Biochemist: The target is a lipase from Myxococcota.

Target sequence: MRPAASTAPEPSTWSPNDGRASIERLAGQLDAAVEAALAGAPGGAVDVVGFSMGALVTRYYIQRGRGRARVRRFVSISGPHRGTLNAMWLPHEGVRQMRPDSPLLRDLAADPDPWGPVEVHVLYTPFDVMIVPARSSELPGARTTRAVPVALHRWMLSDRRVLDAVAELLER

Starting minibinder: MIKKENLEKAKEVLEEYGIVKVYYSPSGKDAFLMFIPKDMKPEELLFDGFILIIKYDENKKPSKEEIKKALEKAFEEYKKKIEK

Computed backbone of the complex, before any changes:
Amino acid sequence: MRPAASTAPEPSTWSPNDGRASIERLAGQLDAAVEAALAGAPGGAVDVVGFSMGALVTRYYIQRGRGRARVRRFVSISGPHRGTLNAMWLPHEGVRQMRPDSPLLRDLAADPDPWGPVEVHVLYTPFDVMIVPARSSELPGARTTRAVPVALHRWMLSDRRVLDAVAELLER
Amino acid sequence: MIKKENLEKAKEVLEEYGIVKVYYSPSGKDAFLMFIPKDMKPEELLFDGFILIIKYDENKKPSKEEIKKALEKAFEEYKKKIEK
Repeated sequence: MRPAASTAPEPSTWSPNDGRASIERLAGQLDAAVEAALAGAPGGAVDVVGFSMGALVTRYYIQRGRGRARVRRFVSISGPHRGTLNAMWLPHEGVRQMRPDSPLLRDLAADPDPWGPVEVHVLYTPFDVMIVPARSSELPGARTTRAVPVALHRWMLSDRRVLDAVAELLER
Repeated sequence: MIKKENLEKAKEVLEEYGIVKVYYSPSGKDAFLMFIPKDMKPEELLFDGFILIIKYDENKKPSKEEIKKALEKAFEEYKKKIEK
């Protein structure tokens, strides 16, 4: 009798695309991107703007990956940092990790010094219906937090007040 | 200083890990890299997401206007991607 791991597509049918979607795996892809951006500048740093799920991926990269040593400034736009009720109905692993009180979010919340030297800023809309409740976008230890009254989650990317605020934060 | 040749070669490697678009400031001293990890597909996940990685020349900061133009371009390209 042989182990079926080499011939069966696997019990990992519950995991292959989940590995593709998990926050941890997405943060690994971000790590590769940051290292490539810094390849010609050893010892350098980046600023990062993360939108929505990308903000949570960046948070994980900072708290659990190399981000404390690579990121100077992180601007989070409408991230699901304390989860969202909208994640309750979707099956993808990274989306399930955005459920309120998920194991991933509890792990990140338990970190007493999440940022180290990283400067963190938050923008969100109090009217967000993708991040519910909208204040789930807040982060402990953020240097600034700004609620911008934008009617729809994705319209944060078109709102001139948001663009101006992010550009001002990155200029400093 | 960011060498465009090095970052363009890095872009080829990065496409294994996700969708990458690179923007340079007008002076050529700063790069703005829009990155969408390959497994973070908003249309399949029904959630938005992208990550903008910004590398500066530490001796010269870009103006707010340069940053804002790069942000607008990156945000527009994301919206086009998710609209098709």

Structural biologist: All structures and binding effects here are model predictions, so experiments might show something different.

Biochemist: Is K to N at binder position 64 bad news for binding?

Structural biologist: Yes, predicted binding weakens. This lysine in the binder's second helix lies against the target's A167, E168 and E171. Asparagine keeps only E171, probably because it is too short to span that surface.

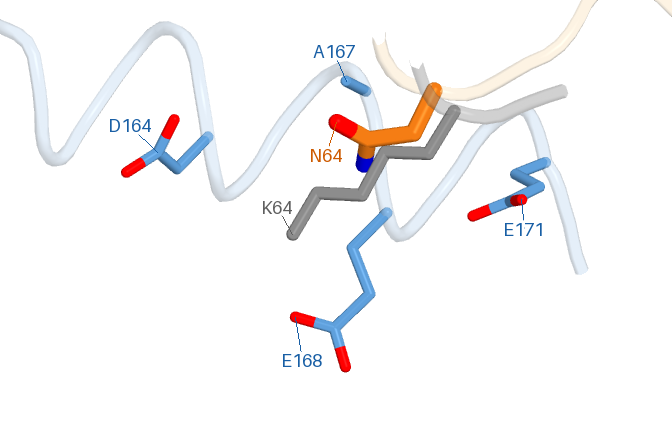
K to N at position 64, with the old side chain gray, the new one orange, and target residues D164, A167, E168 and E171 blue. Throughout, dashed lines are the polar contacts of just the one model drawn; the text goes by what most predictions agree on, which may be fewer bonds.

Biochemist: Does F to Y at position 35 enhance affinity over the current lead?

Structural biologist: No, predicted affinity is diminished. Phenylalanine in the second strand meets the target's Q29, L30 and A33, while tyrosine finds no lasting contact. Its added hydroxyl may be hard to accommodate there.

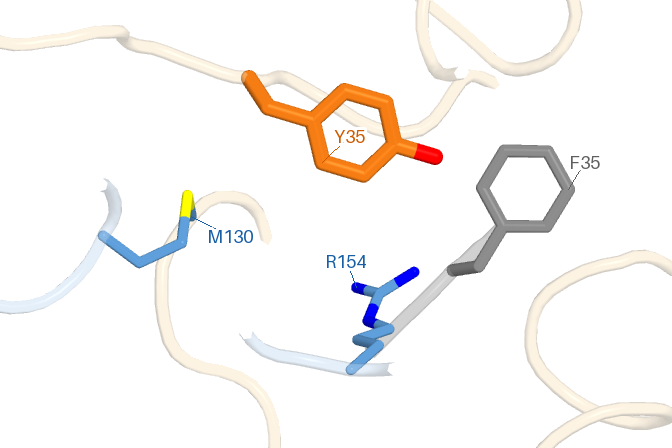
F to Y at position 35, with the old binder overlaid on the new pose and target residues M130 and R154.

Biochemist: With L to W at position 71, would the binder hold on more firmly?

Structural biologist: No, less firmly in the model. Leucine in the second helix fits against the target's V166, A167 and L170. Tryptophan keeps V166 and reaches target residues V49, I77, L157 and L163, but the binder shifts and loses first-helix contacts. The large ring seems to disturb the overall fit.

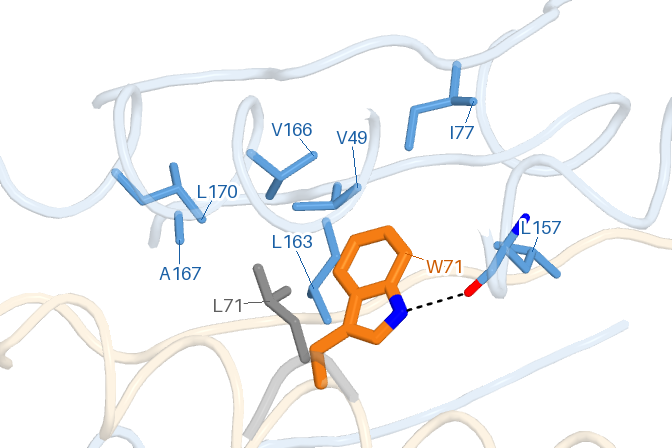
L to W at position 71, among target residues V49, I77, L157, L163, V166, A167 and L170.

Biochemist: What does K to L at position 61 do to affinity?

Structural biologist: It sharply reduces predicted affinity. This loop lysine hydrogen-bonds to the backbone of the target's R172. Leucine's side chain cannot do that and only grazes R172, and the binder moves, suggesting that a polar group helps here.

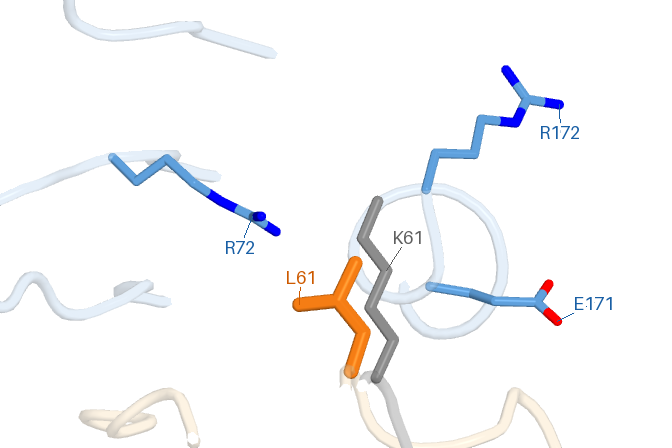
K to L at position 61, beside target residues R72, E171 and R172.

Biochemist: Does I to P at position 67 leave affinity intact?

Structural biologist: No, computed affinity drops steeply. Isoleucine rests on the target's A167, L170 and E171, and proline holds none of them. Lacking a backbone amide hydrogen, proline may also distort the binder's second helix.

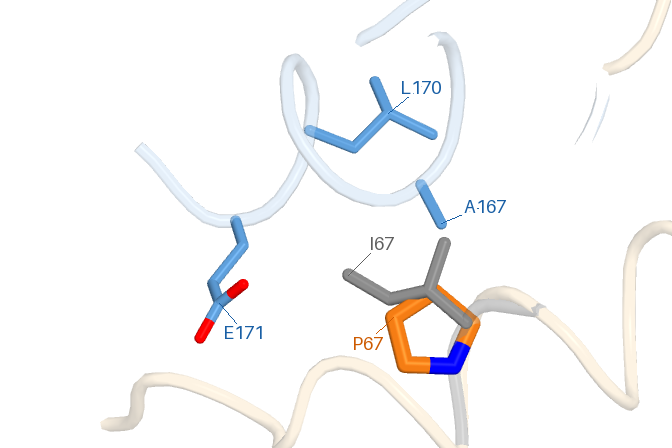
I to P at position 67, with target residues A167, L170 and E171.

Biochemist: How should Y to M at position 78 affect complex formation?

Structural biologist: It is predicted to be disfavoured. Tyrosine in the second helix lies against the target's F51 and L157, whereas methionine meets target S15 in a shifted pose. An aromatic ring probably suits that hydrophobic patch better.

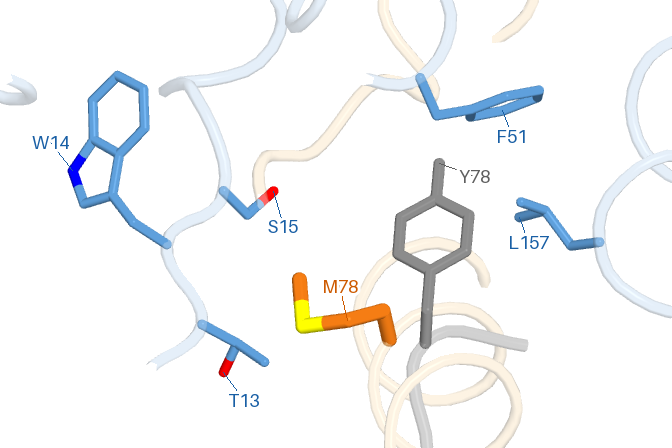
Y to M at position 78, with target residues T13, W14, S15, F51 and L157.

Biochemist: Are L to M at position 52 and I to D at position 53 together bad news?

Structural biologist: Yes, very bad news for predicted binding. In the third strand, methionine preserves leucine's backbone pairing with target V49. Aspartate loses isoleucine's contacts with target L30, A33 and V34, and the binder repositions. Charge on that nonpolar surface is a plausible cause, though the substitutions aren't separated.

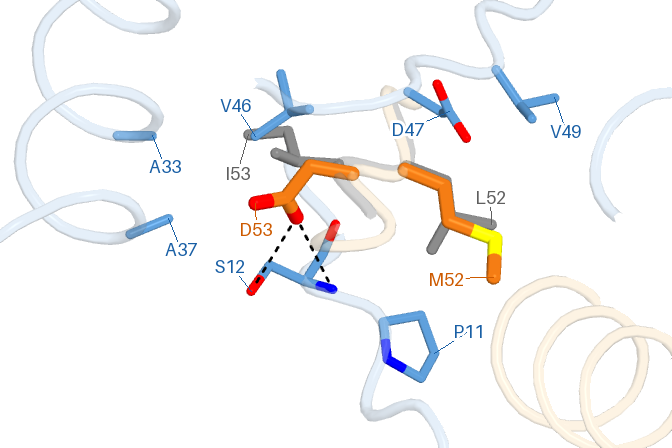
L to M at position 52 and I to D at position 53, with target residues including P11, S12, A33, V46 and V49.

Biochemist: Does D to Q at position 39 with K to D at position 68 enhance affinity?

Structural biologist: No, modelled affinity is greatly diminished. The binder's loop loses a salt bridge to target R25 and a hydrogen bond to target Q29. In the second helix, reversing the charge gains a salt bridge to target R160 but turns attraction to target D164 into repulsion. The pose shifts, and either substitution could be responsible.

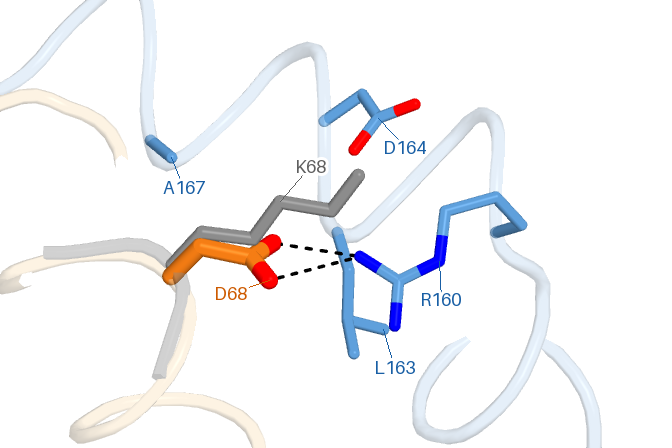
K to D at position 68, with target residues R160, L163, D164 and A167.

Biochemist: Would Y to V at position 17 plus S to D at position 63 give a firmer hold?

Structural biologist: Yes, the predicted hold is firmer, and this candidate becomes the current lead. Valine in the first helix keeps target A32 but gives up Q29, while loop position 63 loses its faint touch on target E171. Elsewhere, binder D39 engages target Q29 more fully. These contacts don't reveal which substitution helps.

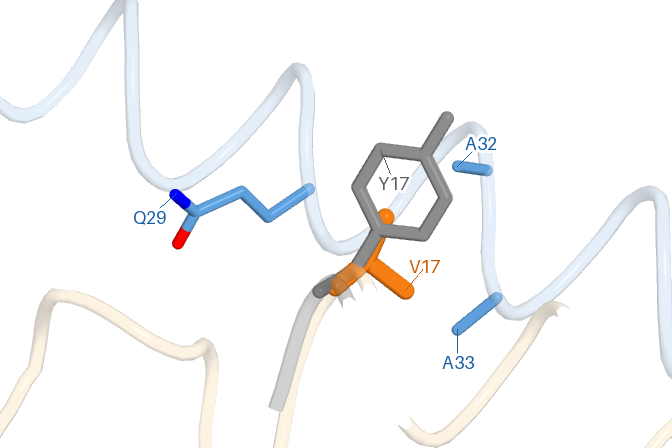
Y to V at position 17, with target residues Q29, A32 and A33.

Biochemist: What do I to A at position 53 and K to N at position 64 do to affinity?

Structural biologist: They reduce it greatly in the prediction. Alanine loses isoleucine's packing against target L30, A33 and V46, asparagine again holds only target E171, and the binder shifts. The asparagine was unfavourable alone in the starting design, and shrinking residue 53 probably adds to the damage.

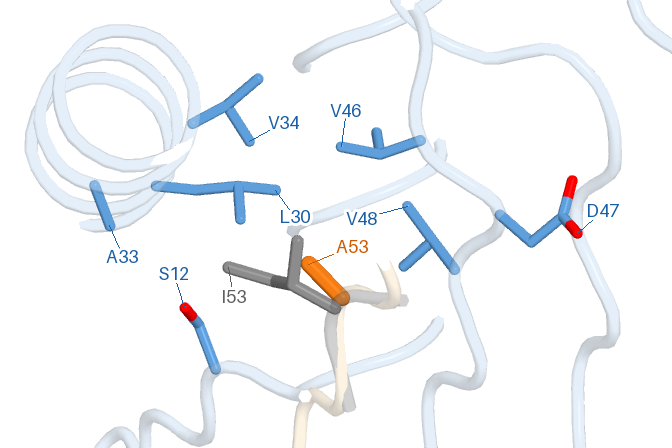
I to A at position 53, with target residues including S12, L30, A33, V34 and V46.

Biochemist: Does V to F at position 17 with M to L at position 40 leave affinity intact?

Structural biologist: No, predicted affinity falls a long way. Valine's contact with target A32 disappears, as do the loop methionine's contacts with target L26, M53 and G54. Neither replacement settles against the target, and this candidate alone cannot apportion the loss.

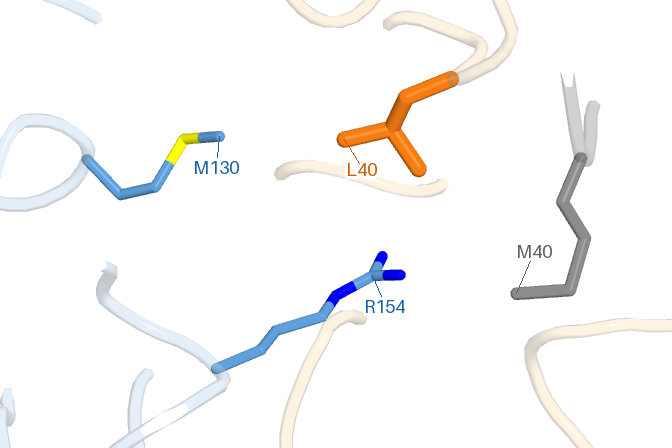
M to L at position 40, with the old binder overlaid on the new pose and target residues M130 and R154.

Biochemist: What is the prediction for D to L at position 30?

Structural biologist: Complex formation is predicted to be favoured, so the substitution joins the current lead. Neither residue at this second-strand position keeps contact with the target. Binder K55, K61 and K64 gain hydrogen bonds to it, so the benefit looks indirect, and its cause is unclear.

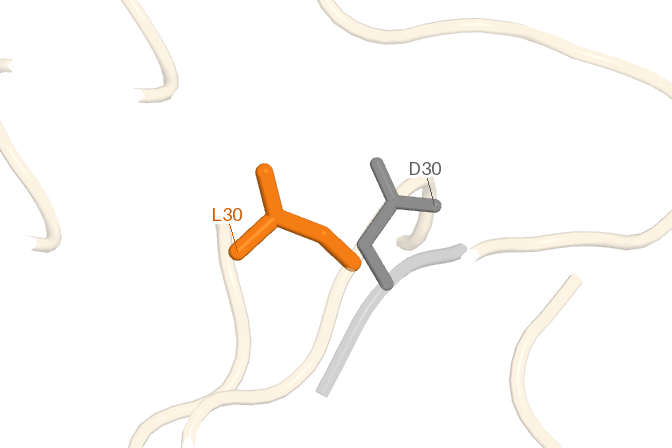
D to L at position 30, with no target residue near enough to draw.

Biochemist: Is E to R at position 44 bad news for binding?

Structural biologist: Yes, computed binding weakens. The loop glutamate only brushes target G19 and H92, and arginine has no stable partner. Neighbouring binder L45 loses target M53 and V95, so a disturbed loop may be the reason.

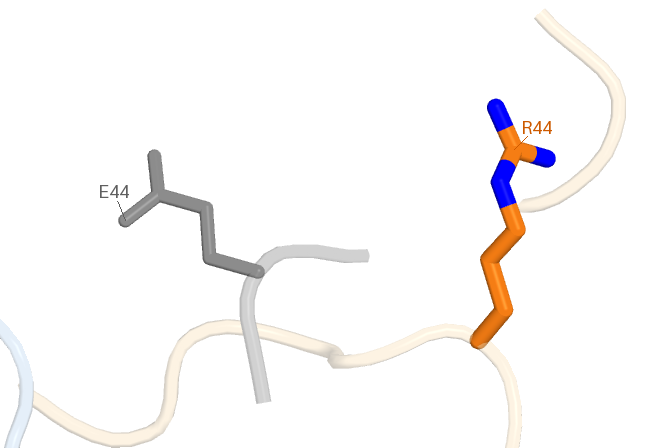
E to R at position 44, with the old binder overlaid on the new pose and no target residue close enough to show.

Biochemist: Does M to L at position 40, by itself, enhance affinity over the current lead?

Structural biologist: Yes, predicted affinity is enhanced, and the substitution is carried forward. Leucine again gives up target L26, M53 and G54, but the binder's first helix makes new contacts, with its N6 reaching target A37 and A39. That may outweigh the local loss. It also casts suspicion on phenylalanine 17 in the earlier pair, although position 30 has changed since.

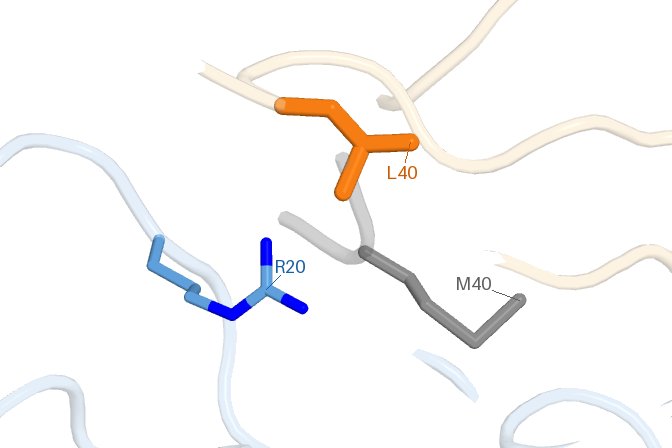
M to L at position 40, with the old binder overlaid on the new pose and target residue R20.

Biochemist: Would I to M at position 53 with K to Y at position 64 hold the target more firmly?

Structural biologist: No, about as firmly in the model, so the current lead stays. Methionine keeps target V46 and trades L30 for V34 and A37. Tyrosine retains target A167, E168 and E171, replacing the salt bridge to D164 with a hydrogen bond. Both seem long enough to do their predecessors' jobs.

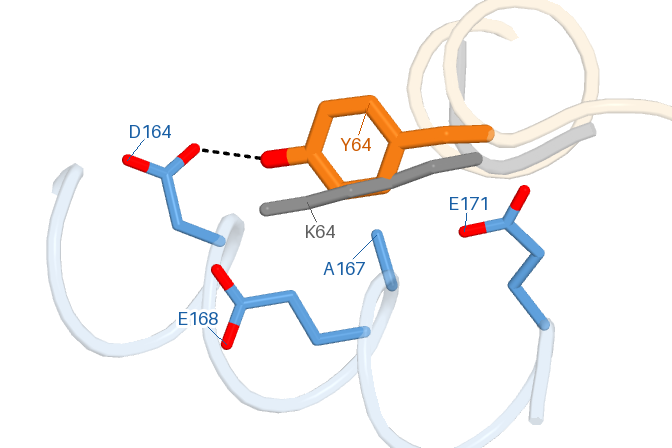
K to Y at position 64, with target residues D164, A167, E168 and E171.

Biochemist: What does F to E at position 47 do to affinity?

Structural biologist: It severely reduces expected affinity. The loop phenylalanine nestles among target T84, N86, A87, V95 and M98, while glutamate touches only target M53. A carboxylate is probably a poor substitute for a ring in that partly hydrophobic pocket.

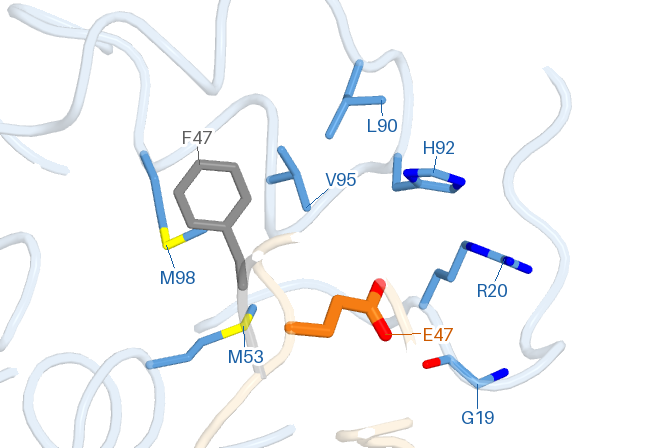
F to E at position 47, with target residues including M53, L90, H92, V95 and M98.

Biochemist: Does K to L at position 9 with L to Y at position 52 leave affinity intact?

Structural biologist: No, modelled affinity drops heavily. Position 9 in the first helix loses target A36. Tyrosine keeps the backbone hydrogen bond to target V49 but loses leucine's packing there. The ring may fit poorly, but either substitution could matter.

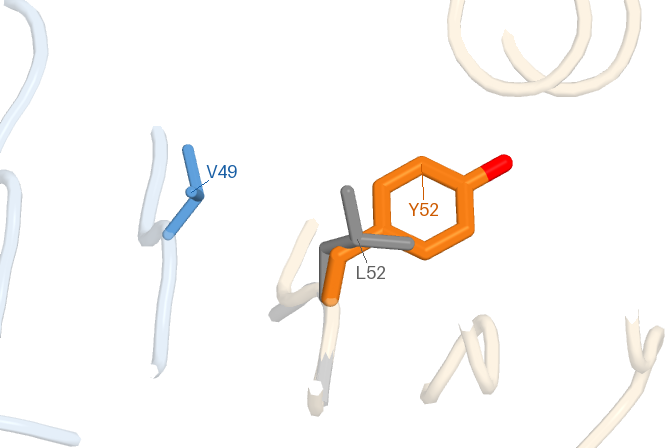
L to Y at position 52, beside target residue V49.

Biochemist: How should D to Y at position 48 affect complex formation?

Structural biologist: It is predicted to be about unchanged, and the current lead stands. The loop aspartate's salt bridge to target R154 goes, but tyrosine keeps the backbone bond to target M53, adds one to G54, and leans on M53 and V95. The gains and losses appear to cancel.

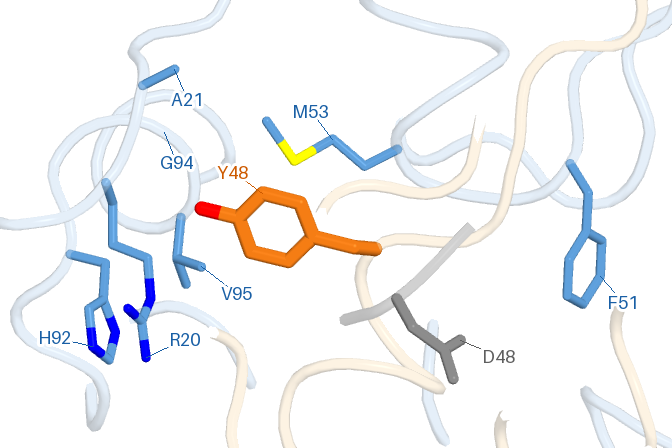
D to Y at position 48, with target residues including F51, M53, H92 and V95.

Biochemist: Which design comes out best overall?

Structural biologist: The one combining Y to V at position 17, D to L at position 30, M to L at position 40 and S to D at position 63. Its predicted binding is far better than the starting design's, and its interface is modelled with confidence.

Final sequence: MIKKENLEKAKEVLEEVGIVKVYYSPSGKLAFLMFIPKDLKPEELLFDGFILIIKYDENKKPDKEEIKKALEKAFEEYKKKIEK

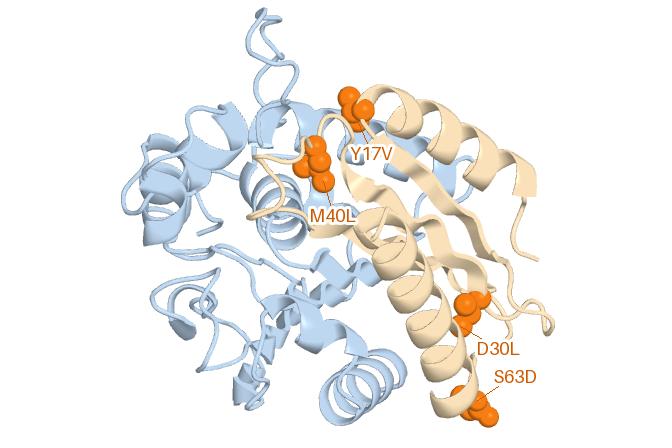
The final complex, with the target pale blue, the binder pale orange, and side chains that differ from the start as orange spheres.

Biochemist: What does this target want from a binder?

Structural biologist: The predictions favour a strand whose residues 50, 52 and 54 pair backbone to backbone with the target's F51, V49 and D47, with a sizeable nonpolar side chain at binder position 53. They also favour phenylalanine in the loop at 47, and a second helix offering a long side chain at 64, isoleucine at 67, leucine at 71 and an aromatic ring at 78. Lysine is preferred to leucine at 61, while 48 accepts aspartate or tyrosine.

The predicted gains come from substitutions outside that core, often without direct contact. Within it, the predictions argue against negative charge at 47, proline at 67 and tryptophan at 71, and, from paired substitutions only, against a charged or tiny residue at 53.